Q: What surface does this 68-residue minibinder cover on its target, a molybdopterin-binding oxidoreductase from Psychromonas?

Target: MLVKRSIKISFLMLYVVLSSCLQASQKALLNISSTSQSVNQEFSLKQLQQLPQQKITAQLPWCNEVNTYEGPLLEDVFKLAGIQGRWLTFTGLDNYQISFDYKSIKEYKPILALQRDGELLSIRTKGPLLLVLPIDQYSELNTPLYHDYMVWQLIKIGVEDVKGSL

Starting binder: MKQEYLDAFYNGLNLALELEPELTEDQLREIFIEQGLARAKDEGYESEEATIEDLNKGFDEWMKEYNQ

Predicted structure:
Amino acid sequence: MLVKRSIKISFLMLYVVLSSCLQASQKALLNISSTSQSVNQEFSLKQLQQLPQQKITAQLPWCNEVNTYEGPLLEDVFKLAGIQGRWLTFTGLDNYQISFDYKSIKEYKPILALQRDGELLSIRTKGPLLLVLPIDQYSELNTPLYHDYMVWQLIKIGVEDVKGSL
Amino acid sequence: MKQEYLDAFYNGLNLALELEPELTEDQLREIFIEQGLARAKDEGYESEEATIEDLNKGFDEWMKEYNQ
Repeated sequence: MLVKRSIKISFLMLYVVLSSCLQASQKALLNISSTSQSVNQEFSLKQLQQLPQQKITAQLPWCNEVNTYEGPLLEDVFKLAGIQGRWLTFTGLDNYQISFDYKSIKEYKPILALQRDGELLSIRTKGPLLLVLPIDQYSELNTPLYHDYMVWQLIKIGVEDVKGSL
Repeated sequence: MKQEYLDAFYNGLNLALELEPELTEDQLREIFIEQGLARAKDEGYESEEATIEDLNKGFDEWMKEYNQ
């Protein structure tokens, strides 16, 4: 009786520990890296949700409606990663890449959107991460160049001080 | 379409299923077509209809390999 109870408790404790470890290693949504800074970090949805959340309301170029997007500021994500730099490279799920100077968007307070209209972004709604710029608030952002910066299904951000040849 | 784009798109489909295992074949095809058209538009294409036809063929190949 005692042996059965001890084995059952130990197995349950081991199972709980294993489950917790698996949950703690929950799928990464975002990789942030810098070769020059020797940074290569991954972030889960839960980690990004713990940052202050901001809203941007806009009709994005591929949408027929005005939607409200919500997520952490890009700058707060960089602070979380302990990373800084001018040259950004964004990579989407399909390996689409675009590189540009962070200075071109920094003052507009871009967000890494996690939600649209109170619901988590999905692959079909261009999530789980979408870079969003306030293109309805600032008309100078409503151009094809800045539309391309709003990378769908964002999975990776590279940050360097010098223009990279990626 | 360049093979390097196809390989990247296929990896994207695999990751999409890993994130959202409930995606149906039709939904995956829609994702593949939409992303492929976006990339083809960046490089220029002569016909959207012909591009979609090629993308559907590429998806059918992925679907065949994914199933077996």

A: It covers a patch of loops and neighbouring strand residues. There the target offers hydrophobic Leu93, Ile123, Pro128 and Trp152, alongside charged Asp94, Arg124 and Lys126. The binder meets them mainly with its first two helices and the connecting loop. All structures and outcomes here are model predictions, untested by experiment.

Q: Each candidate is built on the reference, the best binder so far. What does the replacement Gln27Asn do to the starting binder?

A: Predicted binding is essentially unchanged. In helix 2, the shorter amide rests against the target's Arg124 just as glutamine does. The reference stays.

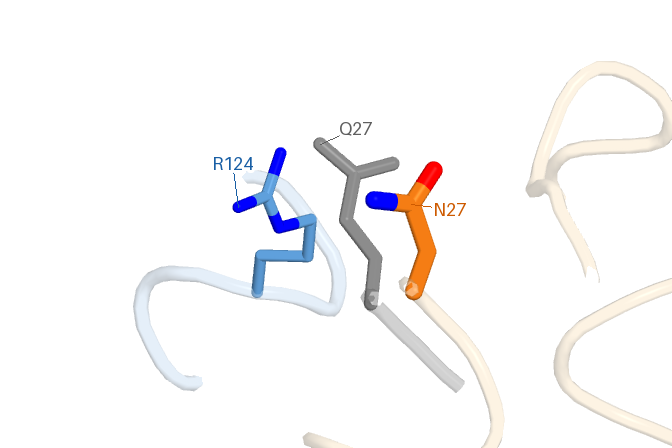
Gln27Asn beside the target's Arg124, with the old side chain gray, the new one orange and target residues blue. Only one of the repeated predictions is pictured each time, with dashes for its possible hydrogen bonds; the description keeps to bonds found in a majority of the models.

Q: What about Ala8Arg + Glu34Pro?

A: Computed binding goes up, and this becomes the reference. In helix 1, Arg8 keeps alanine's contact with the target's Asn95 and also reaches Asp94, whose charge suits it. Pro34, in helix 2, gives up glutamate's salt bridge to the target's Lys126 and its contact with Trp152. Elsewhere, the binder's Asn11 and Phe32 engage the target while Phe9 and Gln27 let go. Neither replacement can be credited alone.

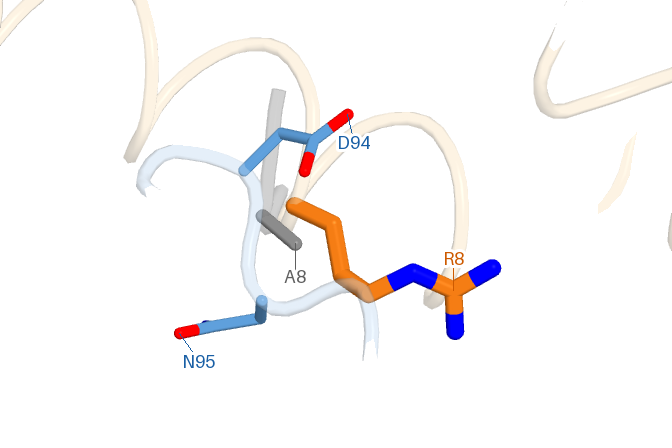
Ala8Arg with the target's Asp94 and Asn95.

Q: And Ala16Leu + Phe32Tyr + Arg39Phe?

A: Predicted binding is sharply reduced, and no reliable pose emerges. In the reference, the binder's Ala16 and Phe32 lie against the target's Ile123, and Arg39 pairs with its Asp94. Crowding, an added hydroxyl or the lost charge could each contribute.

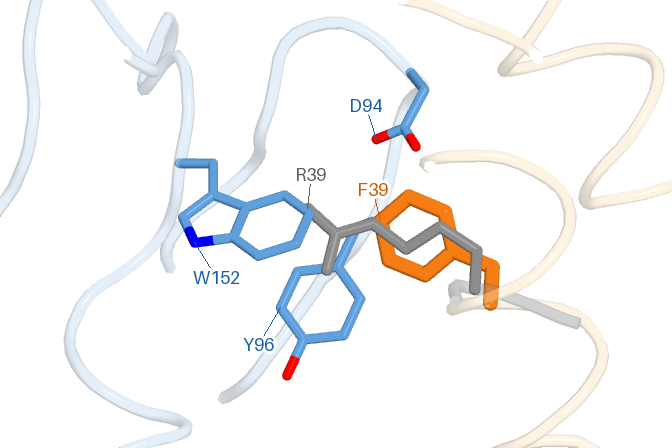
Arg39Phe, laid onto the reference pose, with the target's Asp94, Tyr96 and Trp152.

Q: How does Gln35Trp + Trp62Tyr fare?

A: It is far less likely to bind, by the model, which cannot place it with confidence. The binder's Gln35, in helix 2, hydrogen-bonds to the target's Lys126 and Gln153, while Trp62, in helix 3, has no lasting contact. Losing those bonds might matter, but the pair does not separate the causes.

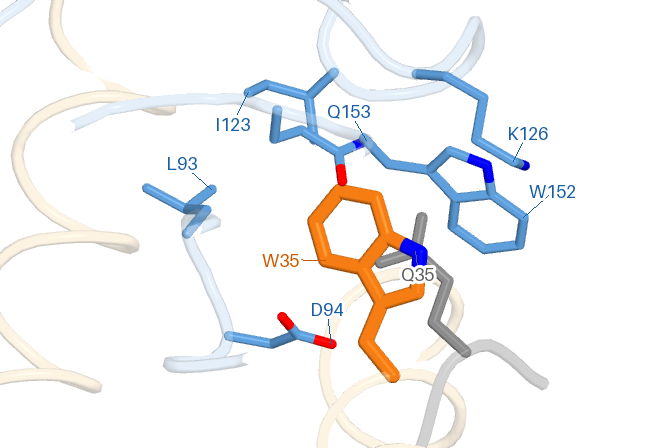
Gln35Trp among the target's Leu93, Asp94, Ile123, Lys126, Trp152 and Gln153.

Q: What happens with Ala16Lys + Glu20His + Ala38Pro?

A: Computed binding goes down steeply, leaving no trustworthy pose. The binder's Ala16 and loop residue Glu20 normally meet the target's Ile123, and Ala38 meets its Trp152. Lysine brings charge to a hydrophobic contact, histidine may miss glutamate's hydrogen bond, and proline could distort helix 2.

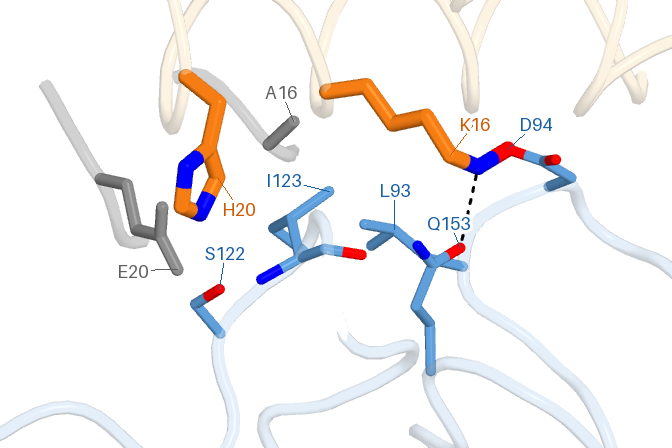
Ala16Lys + Glu20His near the target's Leu93, Asp94, Ser122, Ile123 and Gln153.

Q: And Leu19Val + Glu30Lys + Ala38Ser?

A: Predicted binding is reduced. The binder's Val19, in helix 1, keeps leucine's contacts and adds the target's Ile123, while Ser38 still touches the target's Trp152. In helix 2, however, Lys30 loses glutamate's salt bridge to the target's Arg124. That charge reversal is a plausible cause, though not an isolated one.

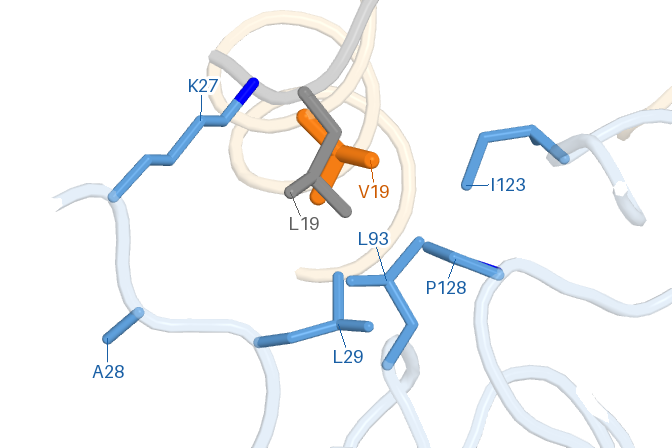
Leu19Val with surrounding target residues, including Leu93, Ile123 and Pro128.

Q: What does Leu19Tyr do?

A: The candidate is about as likely to bind as the reference, by the model. The ring extends from the target's Pro128 to Leu93 and Ile123, but a backbone hydrogen bond to its Lys27 disappears. The binder's Arg8, Ala16 and Phe32 also shed contacts, so gains and losses may cancel. The reference keeps leucine.

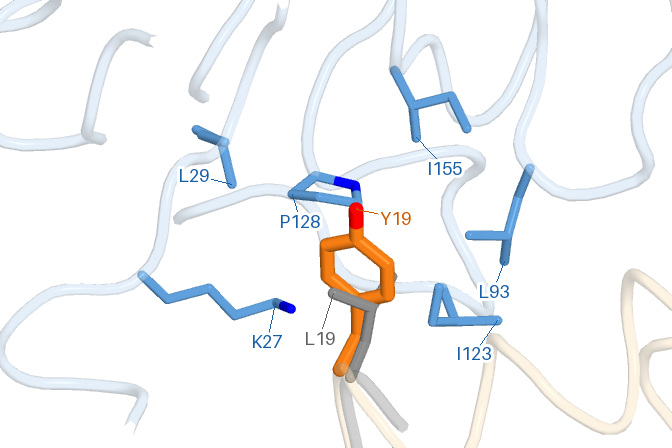
Leu19Tyr near the target's Leu93, Ile123 and Pro128, with the old binder laid onto the new pose.

Q: What about Leu19Tyr + Pro34Asp + Gln35Trp?

A: Predicted binding is improved, and all three carry forward. The binder's Tyr19 lies against the target's Lys27, Leu93 and Ile123. Asp34 forms the salt bridge to the target's Lys126 that proline cannot. Trp35 spreads over the target's Leu93, Asp94 and Trp152 while retaining the hydrogen bond to Gln153.

Tyr19 alone makes no difference, and Trp35 appears in an earlier setback, so context seems important. Perhaps Asp34 takes over Lys126 from Gln35, making the large ring affordable.

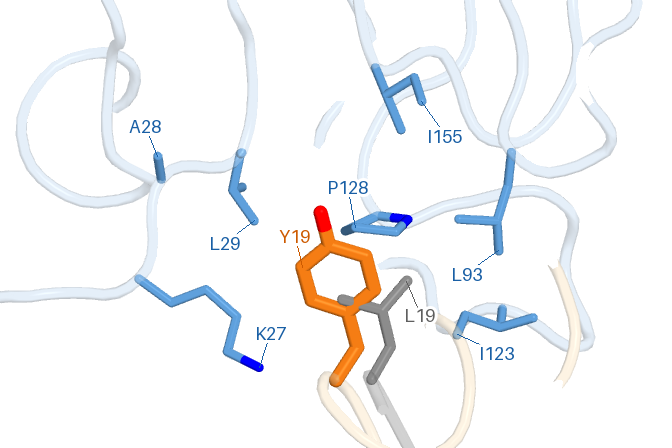
Leu19Tyr with nearby target residues, including Lys27, Leu93, Ile123 and Pro128.

Q: How does Trp62Tyr + Tyr66Leu compare?

A: Computed binding holds about level, so the reference stands. Neither helix 3 position has a persistent target contact, before or after. Tyr62 is tolerated here, which makes it doubtful as the sole cause of the earlier setback.

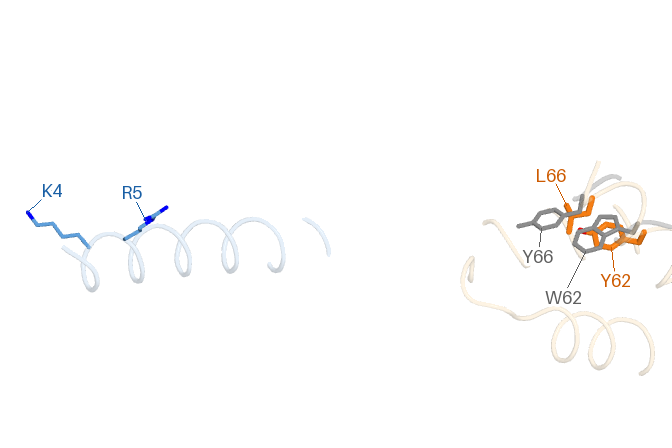
Trp62Tyr + Tyr66Leu with the target's Lys4 and Arg5.

Q: And Glu65Lys + Tyr66Phe?

A: Predicted binding is effectively unchanged, and neither is kept. This end of helix 3 stays out of the interface, which probably explains why reversing a charge and removing a hydroxyl matter little.

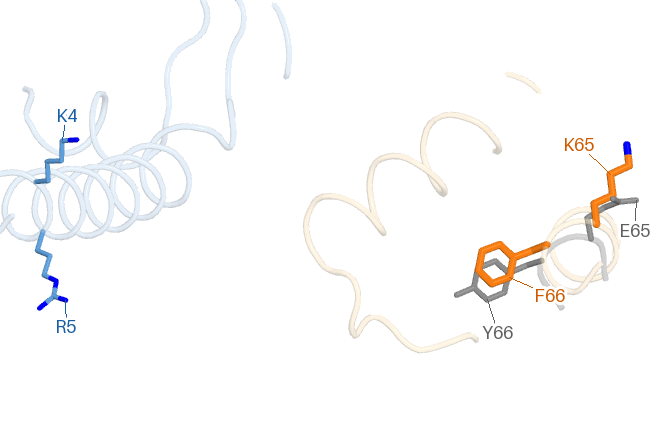
Glu65Lys + Tyr66Phe with the target's Lys4 and Arg5.

Q: What comes of Arg39Ile + Tyr66Phe?

A: It is roughly as likely to bind, by the model, and the reference remains. In helix 2, Ile39 loses arginine's salt bridge to the target's Asp94 and its contact with Tyr96; Phe66 stays disengaged. The binder's Arg8 gains a hydrogen bond to the backbone of that aspartate, possibly compensating. Arg39 therefore looks dispensable here.

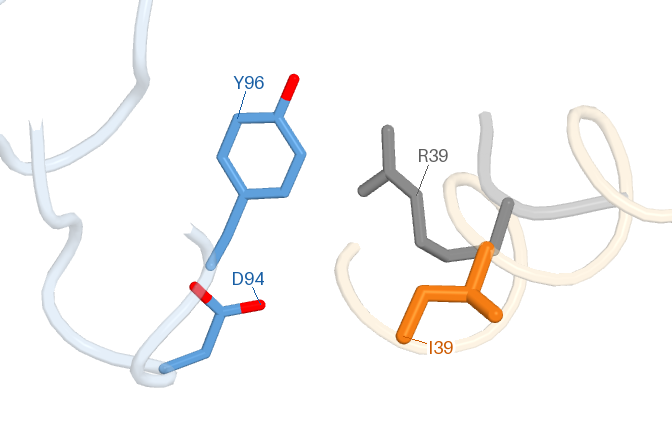
Arg39Ile beside the target's Asp94 and Tyr96.

Q: What about Leu15Tyr + Ile31Lys?

A: Computed binding goes down drastically, with no dependable pose. The binder's Leu15, in helix 1, normally covers the target's Leu93, while Ile31, in helix 2, covers its Ile123 and Arg124. Tyrosine may be too bulky, and lysine would put positive charge beside that arginine.

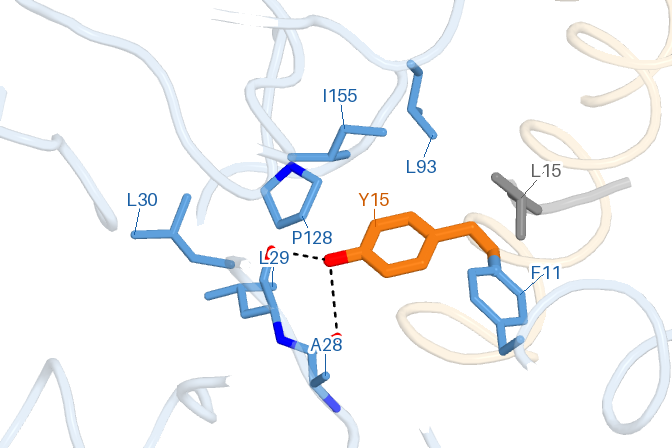
Leu15Tyr with surrounding target residues, including Leu29, Leu93, Pro128 and Ile155.

Q: And Ile31Tyr + Asp42Asn?

A: This candidate is much less likely to bind, by the model. The binder's Tyr31 keeps isoleucine's contacts and adds a hydrogen bond to the backbone of the target's Arg124. Asn42, in a binder loop, removes a negative charge near the target's Asp148. Both look helpful, yet the binder's Leu23 and Gln27 lose touch with that arginine. The ring may displace them, though the contacts hardly explain so large a drop.

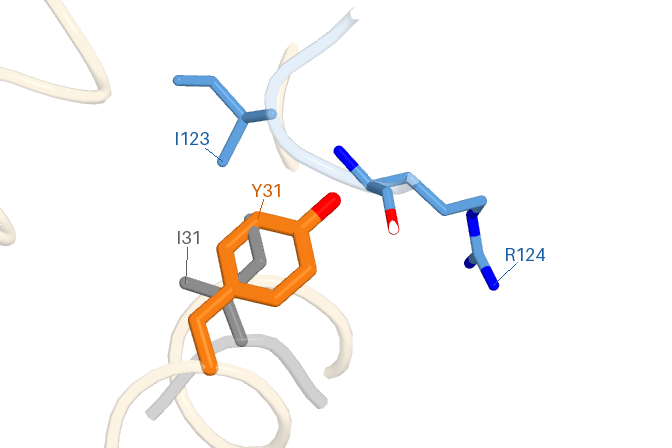
Ile31Tyr against the target's Ile123 and Arg124.

Q: How does Gly12Val + Arg39Val fare?

A: Predicted binding is greatly reduced, and the placement becomes uncertain. The binder's Gly12, in helix 1, just grazes the target's Leu93, perhaps leaving no room for a side chain. Val39 cannot pair with the target's Asp94, but neither can the tolerated Ile39, so suspicion falls more on Val12.

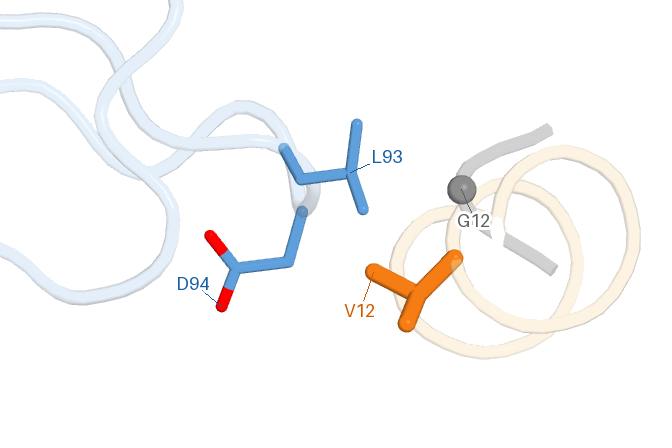
Gly12Val near the target's Leu93 and Asp94.

Q: What does Thr51Leu do?

A: Computed binding goes up, making this the new reference. Neither residue at this helix 3 position holds a target contact. Elsewhere, the binder's Arg8 gains a salt bridge and a backbone hydrogen bond with the target's Asp94, and binder Asp42 no longer sits near the like charge of target Asp148. Leucine favors helices and may steady the fold, but any such explanation is indirect.

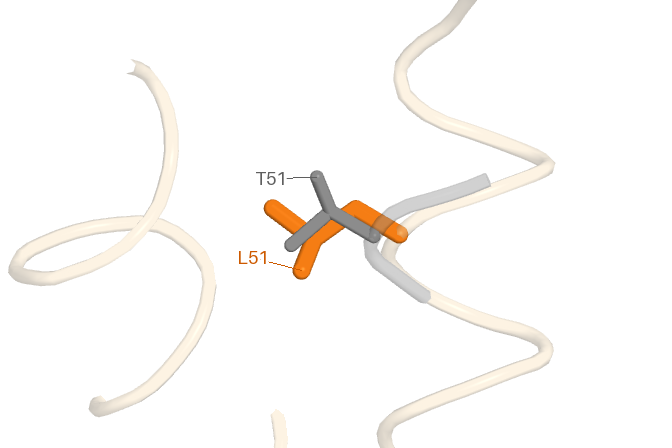
Thr51Leu, with no target residue close enough to be drawn.

Q: And Glu20Lys?

A: It is less likely to bind, by the model. The binder's Glu20 rests on the target's Ser122 and Ile123 and hydrogen-bonds to the latter's backbone; lysine keeps none of this. The binder's Arg8 also loses its salt bridge. A likely reason is that lysine's side chain cannot accept a hydrogen bond.

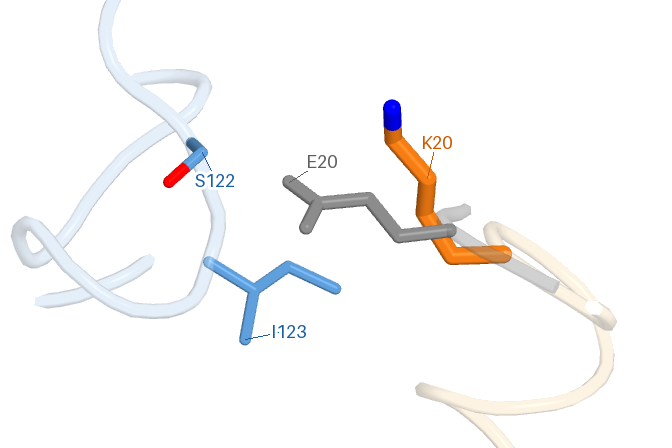
Glu20Lys beside the target's Ser122 and Ile123.

Q: What about Glu20Gln?

A: Predicted binding is about unchanged, and Glu20 stays. Glutamine loses the target's Ser122 but keeps both the contact and the backbone hydrogen bond with Ile123. This suggests that reach and an accepting oxygen matter more than negative charge.

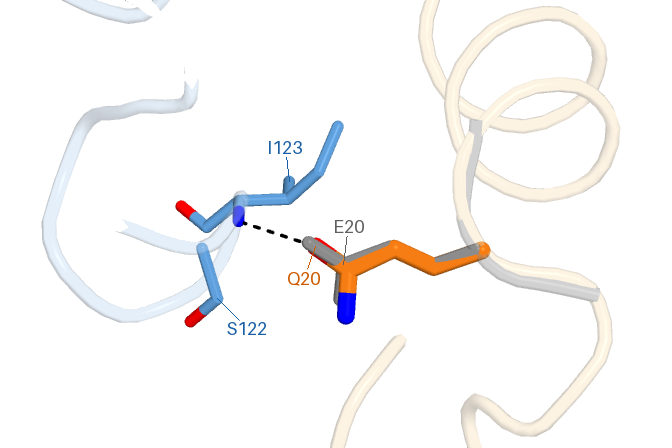
Glu20Gln beside the target's Ser122 and Ile123.

Q: And Glu20Asp + Ile31Leu?

A: Computed binding goes down. The binder's Asp20 loses glutamate's contacts, consistent with being too short. Leu31 holds the target's Ile123 but loses Arg124, and the backbone hydrogen bond between binder Glu18 and target Lys27 disappears. Either replacement could be responsible.

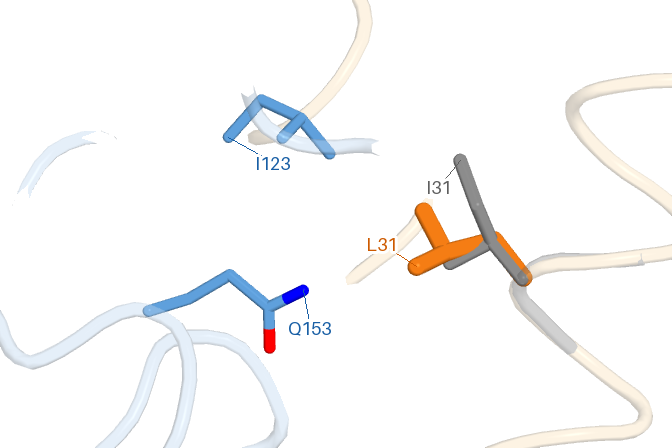
Ile31Leu near the target's Ile123 and Gln153, with the old binder laid onto the new pose.

Q: What does Gln27Asn do in this reference?

A: Predicted binding is again much the same, so it is not adopted. Asparagine preserves the contact with the target's Arg124, although the binder's Tyr19 slips off the target's Leu93.

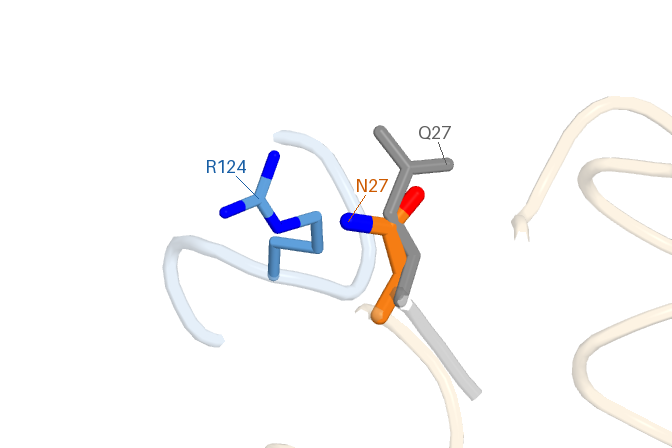
Gln27Asn next to the target's Arg124.

Q: Which design is best overall?

A: The reference that includes Thr51Leu. Relative to the start, it carries Ala8Arg + Leu19Tyr + Glu34Asp + Gln35Trp + Thr51Leu. It is far more likely to bind, by the model, and its interface is predicted with confidence.

Final binder: MKQEYLDRFYNGLNLALEYEPELTEDQLREIFIDWGLARAKDEGYESEEALIEDLNKGFDEWMKEYNQ

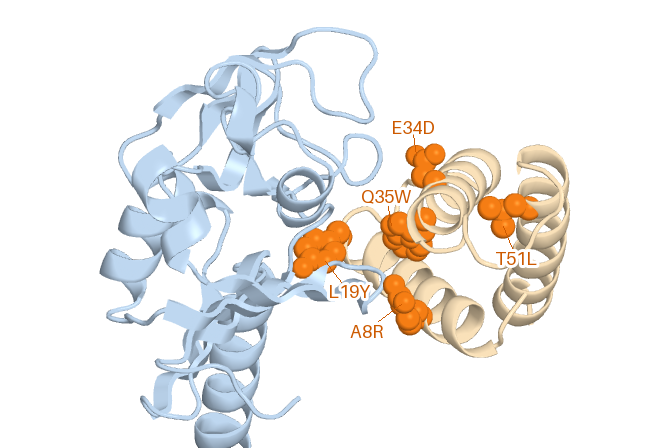
The final complex, with the target pale blue, the binder pale orange and side chains that differ from the start as orange spheres.

Q: What does this target want from a binder?

A: The predictions favor hydrophobic cover for the target's Leu93, Ile123, Pro128 and Trp152, supplied by the binder's Leu15, Ala16, Tyr19, Ile31, Trp35 and Ala38. The rings at 19 and 35 are favored in combination with Asp34, and neither is shown to help alone.

Around that cover, they favor complementary charges: binder Arg8 for target Asp94, Glu30 for Arg124, and Asp34 for Lys126. Binder position 20 suits glutamate or glutamine, long enough to hydrogen-bond to the backbone of the target's Ile123. Leucine is favored at binder position 51, outside the interface, while 27, 39, 62, 65 and 66 tolerate some change.

The clearest thing to avoid is lysine at binder position 20. On weaker evidence, from combined replacements, the predictions also disfavor aspartate there, added bulk at 12, 15 or 16, lysine at 30, proline at 38, and replacing Ile31.